Student: The target is a UspA domain-containing protein from Pasteurellaceae, possibly one domain of it: MTKQQSQKKKVQLNIANMHVLSQLTAAHKATMACARLGLTVLHVRLDGSVPTLEVQHNALTQKWLDTDKAFVYSHMHDATEQLISTAQRMLASCRIIFSFPRSETIH

The starting antibody Fv is: VH: QVQLVQSGGGVVQPRRSLRLSCAASGFTFDSYSMHWVRQAPGKGLEWVAVIRYRRGSTYYADSVKGRFTVSRDNSKNTLYLQMNSLRAEDTSVYYCARLGFLPTPSGESKLVFDTWGQGTLVTVSS VL: QPVLTQPPSASGSPGQRVTISCSGSSSNPGHDYINWYQQLPGTAPKLLIYSNDNRPSGVPDRFSGSKSGTSASLAISGLQSEDEAVYYCAALDFSGTVYMVFGGGTKLTVL

Where do they meet?

Tutor: Around the target's F71–M76 strand, neighboring strand residues Q88–M90 and R95, helix residue D66, and loop residues G48–V50, D68 and H107. Numbering is sequential along each chain, with HC and LC marking the antibody's heavy and light chains. Every structure and binding effect here is computed rather than measured.

Student: HC R52 salt-bridges target D68 and touches F71, HC E108 hydrogen-bonds to target S74, and HC S109 pairs backbones with target H75. True or false: HC R52Y/E108K/S109Y would boost predicted affinity.

Tutor: False; it goes down, and no reliable pose emerges. Lost polar contacts or added bulk could be responsible.

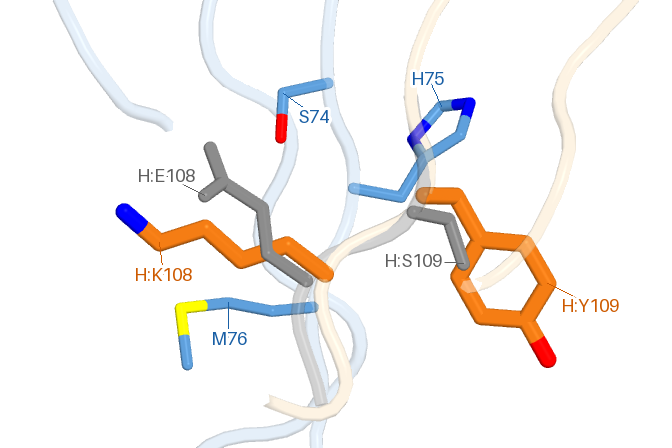
HC S109Y and E108K beside target S74, H75 and M76, with old side chains gray, new ones orange and target residues blue. Only one of the repeated predictions is pictured each time, with dashes for its possible hydrogen bonds; the text counts only contacts that most of the models share.

Student: HC F101 lies against target V72–H75 and H107, and LC P29 against target V50, M90 and R95. Tell me if HC F101Y with LC P29M compromises modelled binding.

Tutor: Yes, it does. The pose is uncertain, so contacts can't explain why.

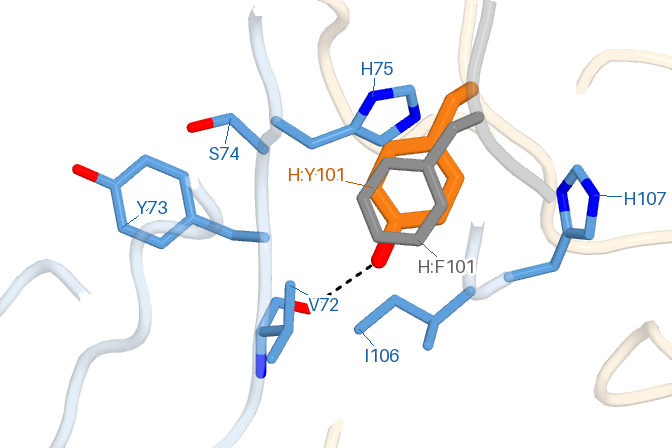
HC F101Y with target V72–H75, I106 and H107.

Student: If we make HC S109H alone, at that backbone pairing with target H75, do we lose predicted affinity?

Tutor: No, it is kept. Histidine preserves the hydrogen bond and adds packing against H75, suggesting the backbone matters most here. The running best is still the start.

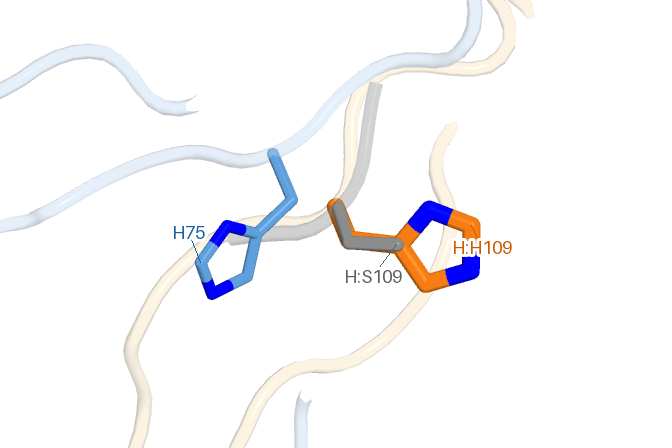
HC S109H beside target H75.

Student: HC E108 bonds to target S74, LC D32 bonds to target S49, and LC F94 touches target F71 and Q88. True or false: HC E108Q with LC D32T/F94Y would raise predicted affinity.

Tutor: False; it drops sharply, with no dependable pose. Removing both carboxylates may disrupt hydrogen bonding, but no mutation is isolated.

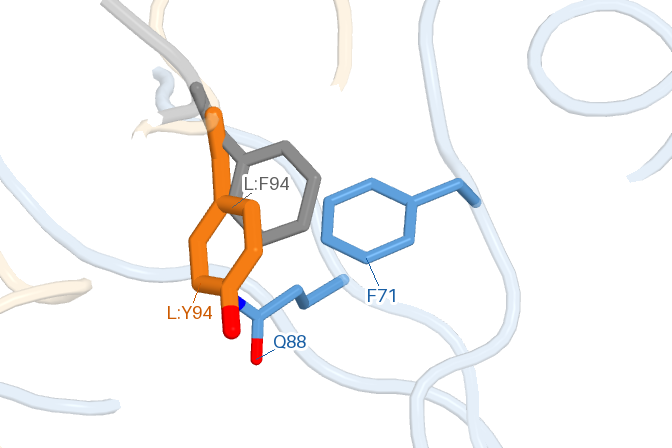
LC F94Y with target F71 and Q88.

Student: HC Y32 rests on target H107, and LC Y33 hydrogen-bonds to target R95. Does HC Y32H with LC Y33M compromise modelled binding?

Tutor: It doesn't; it strengthens it, giving a new running best. The histidine only grazes H107 and the methionine has no stable target contact, so the contacts leave this gain unexplained.

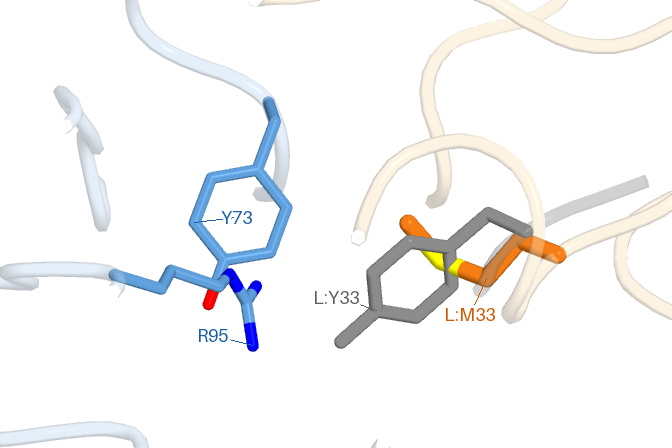
LC Y33M near target Y73 and R95.

Student: HC K110, in CDR-H3, just brushes target Y73. If we make HC K110L, does predicted affinity fall?

Tutor: No, it rises, and we carry this forward. Leucine only skims target Y73 and S74. Perhaps an uncharged side chain sits more comfortably beside that strand.

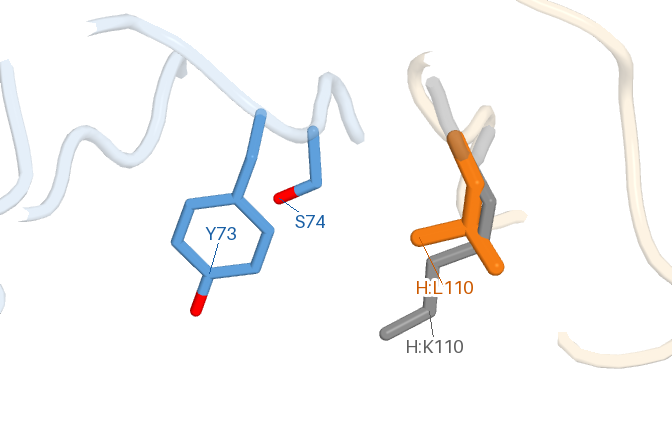
HC K110L beside target Y73 and S74.

Student: HC S33 has no lasting target contact, HC S57 hydrogen-bonds to target D68, and LC V98 touches target F71. True or false: HC S33D/S57N with LC V98I would boost predicted affinity.

Tutor: True, and all three join the running best. The aspartate makes no stable target contact, asparagine keeps the D68 bond, and isoleucine stays on F71. A subtly better fit is possible, but credit can't be assigned.

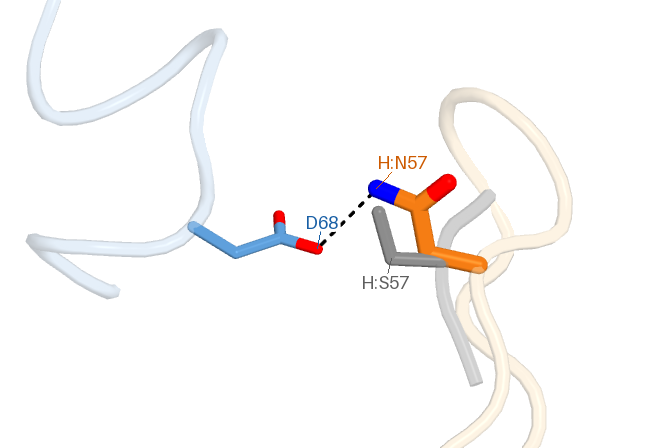
HC S57N with target D68.

Student: LC P29 sits against target V50, M90 and R95, and LC I98 against target F71. Tell me if LC P29I/I98V compromises modelled binding.

Tutor: No, it is intact, though not improved, so neither stays. Valine still meets F71, while isoleucine 29 merely grazes target S49. LC H31 gains a hydrogen bond to R95, possibly compensating.

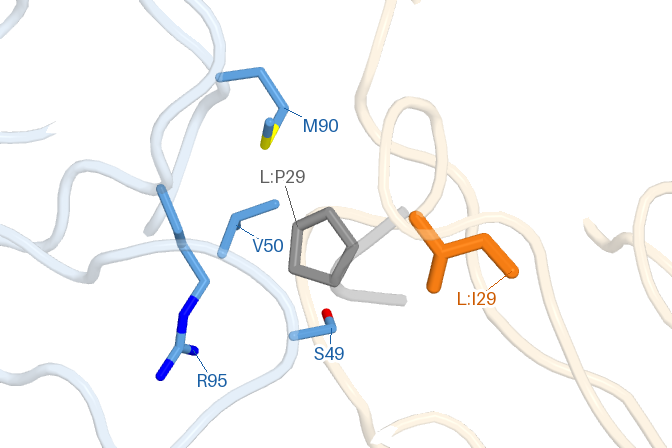
LC P29I with target S49, V50, M90 and R95.

Student: LC F94 now rests on target Q88, and LC G96 brushes target F71. With LC F94Y/G96S, do we lose predicted affinity?

Tutor: No, it holds level, and the running best stands. Tyrosine hydrogen-bonds to Q88 and reaches target F71, R89 and M90; serine grazes target D68. Extra contacts need not pay, perhaps because burying a hydroxyl has a cost.

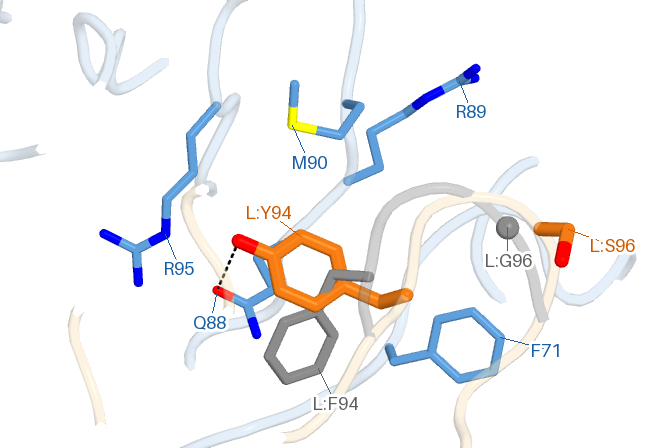
LC F94Y/G96S with target F71, Q88–M90 and R95.

Student: HC E108 and LC D32 still bond to target S74 and S49, respectively. True or false: HC E108L with LC D32L would boost predicted affinity.

Tutor: False; it falls steeply. The HC leucine touches target M76, the LC leucine loses steady contact, and LC P29 leaves target V50 and R95. Leucine's side chain cannot hydrogen-bond to those serines, which probably contributes.

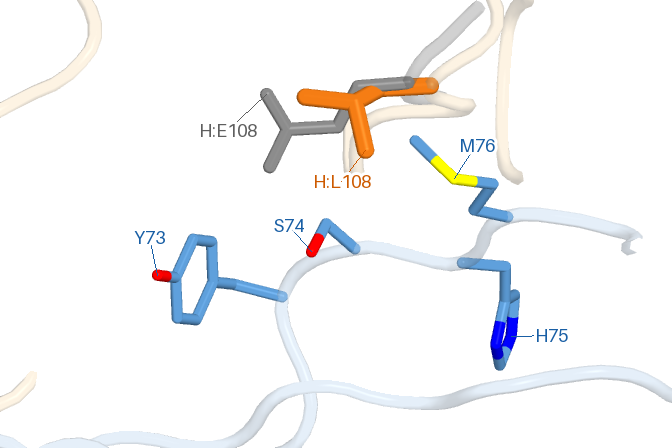
HC E108L beside target Y73–M76.

Student: LC D32 contacts target G48 and S49, and LC I98 touches target F71. Does LC D32F/I98M compromise modelled binding?

Tutor: No, it is about unchanged, so we keep the running best. Phenylalanine packs against target Q88 and R95, methionine stays on F71, and LC M33 reaches target Y73. New packing may offset the lost S49 bonds, so the aspartate seems replaceable.

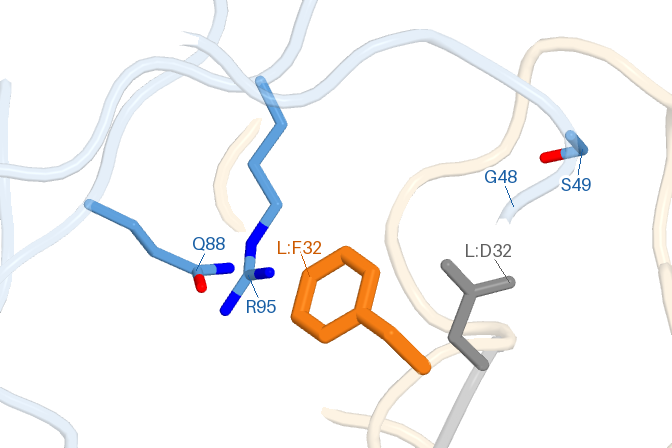
LC D32F with target G48, S49, Q88 and R95.

Student: In CDR-H2, HC R52 salt-bridges target D68, and HC R55 bonds to target D66's backbone. If we make HC R52N/R55T, do we lose predicted affinity?

Tutor: No, it is kept, without a gain to carry forward. Both replacements hydrogen-bond to D68, and HC R54 bonds to target L65's backbone. Neutral donors apparently can stand in for these arginines.

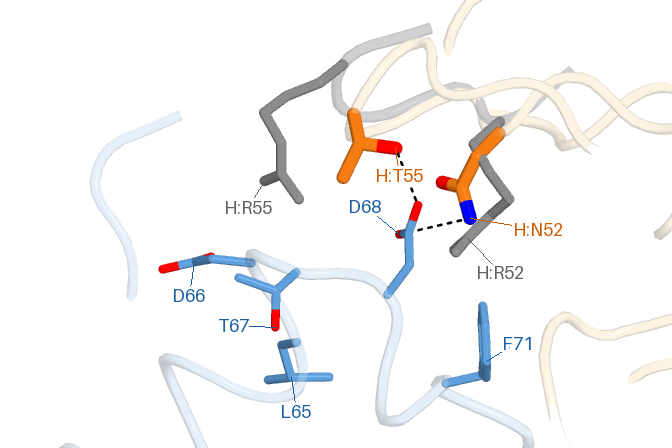
HC R55T and R52N with target L65–D68 and F71.

Student: HC L111 packs and pairs backbones with target Y73, while LC S95 has no stable target contact. True or false: HC L111I with LC S95T would boost predicted affinity.

Tutor: True, making a new running best. Isoleucine keeps both Y73 interactions, threonine meets target M90, and LC F94 spreads onto target R89, M90 and R95. Threonine's methyl may improve packing, and branched isoleucine suits strand geometry; either could help.

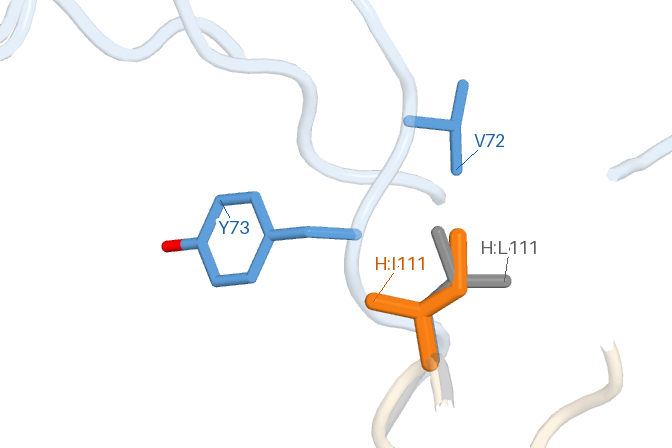
HC L111I beside target V72 and Y73.

Student: HC L110 skims target Y73 and S74, and LC T95 touches target M90. Tell me if HC L110K with LC T95S compromises modelled binding.

Tutor: Yes, so both reversions are dropped. Lysine skims the same residues, but serine loses M90, and LC F94 loses target R89, M90 and R95. That suggests threonine supports this packing, though the returning charge may also hurt.

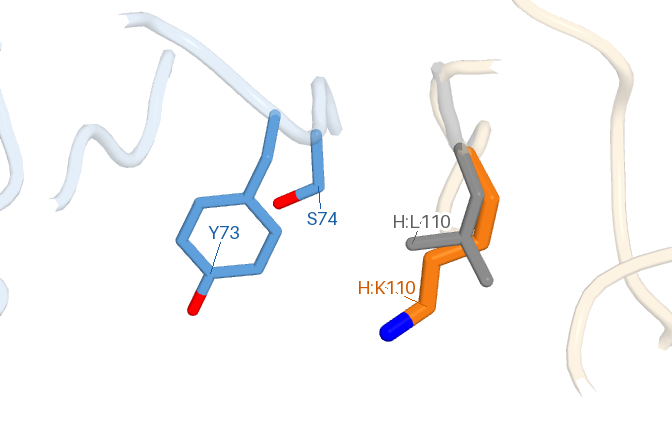
HC L110K beside target Y73 and S74.

Student: HC R54 salt-bridges target D66, and LC S27 brushes target S49 and V50. Does HC R54T with LC S27T cost predicted affinity?

Tutor: No, it stays level, and neither is adopted. The HC threonine grazes target D68, and the LC contacts are unchanged. The salt bridge seems dispensable, perhaps because water competes for it.

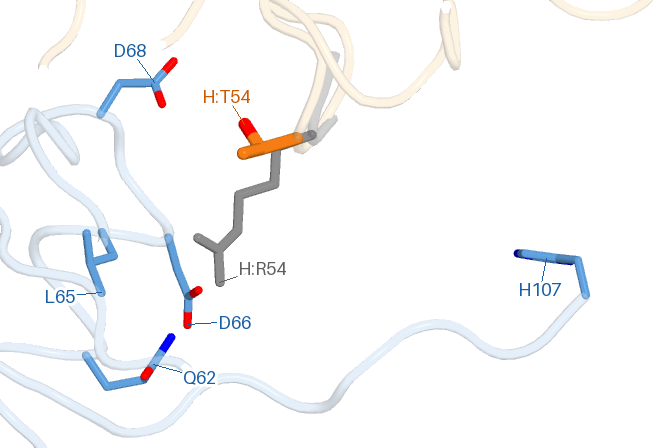
HC R54T with target Q62, L65, D66, D68 and H107.

Student: Which design is best overall?

Tutor: The one from round 13, carrying HC Y32H/S33D/S57N/K110L/L111I and LC Y33M/S95T/V98I. It has a confidently modelled interface and far better predicted binding than the start: VH: QVQLVQSGGGVVQPRRSLRLSCAASGFTFDSHDMHWVRQAPGKGLEWVAVIRYRRGNTYYADSVKGRFTVSRDNSKNTLYLQMNSLRAEDTSVYYCARLGFLPTPSGESLIVFDTWGQGTLVTVSS VL: QPVLTQPPSASGSPGQRVTISCSGSSSNPGHDMINWYQQLPGTAPKLLIYSNDNRPSGVPDRFSGSKSGTSASLAISGLQSEDEAVYYCAALDFTGTIYMVFGGGTKLTVL

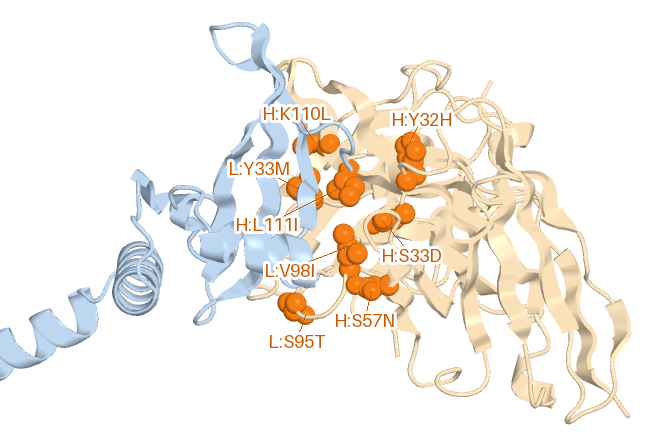
The final complex, with the target pale blue, the binder pale orange and side chains differing from the start as orange spheres.

Student: What does this target want from a binder?

Tutor: The predictions favor backbone pairing from HC 109 and 111 to target H75 and Y73, with HC F101 alongside and leucine rather than lysine at HC 110. They favor hydrogen-bond donors, charged or neutral, at HC 52, 57 and 59 around target D68. They also favor an aromatic LC 94 and LC T95 against target M90, a hydrophobic LC 98 on target F71, and an LC 32 that either bonds to target S49 or packs nearby.

Avoid replacing HC E108, the partner of target S74, and be wary of HC F101Y. Every round altering either position lowers predicted binding, although neither is ever mutated alone.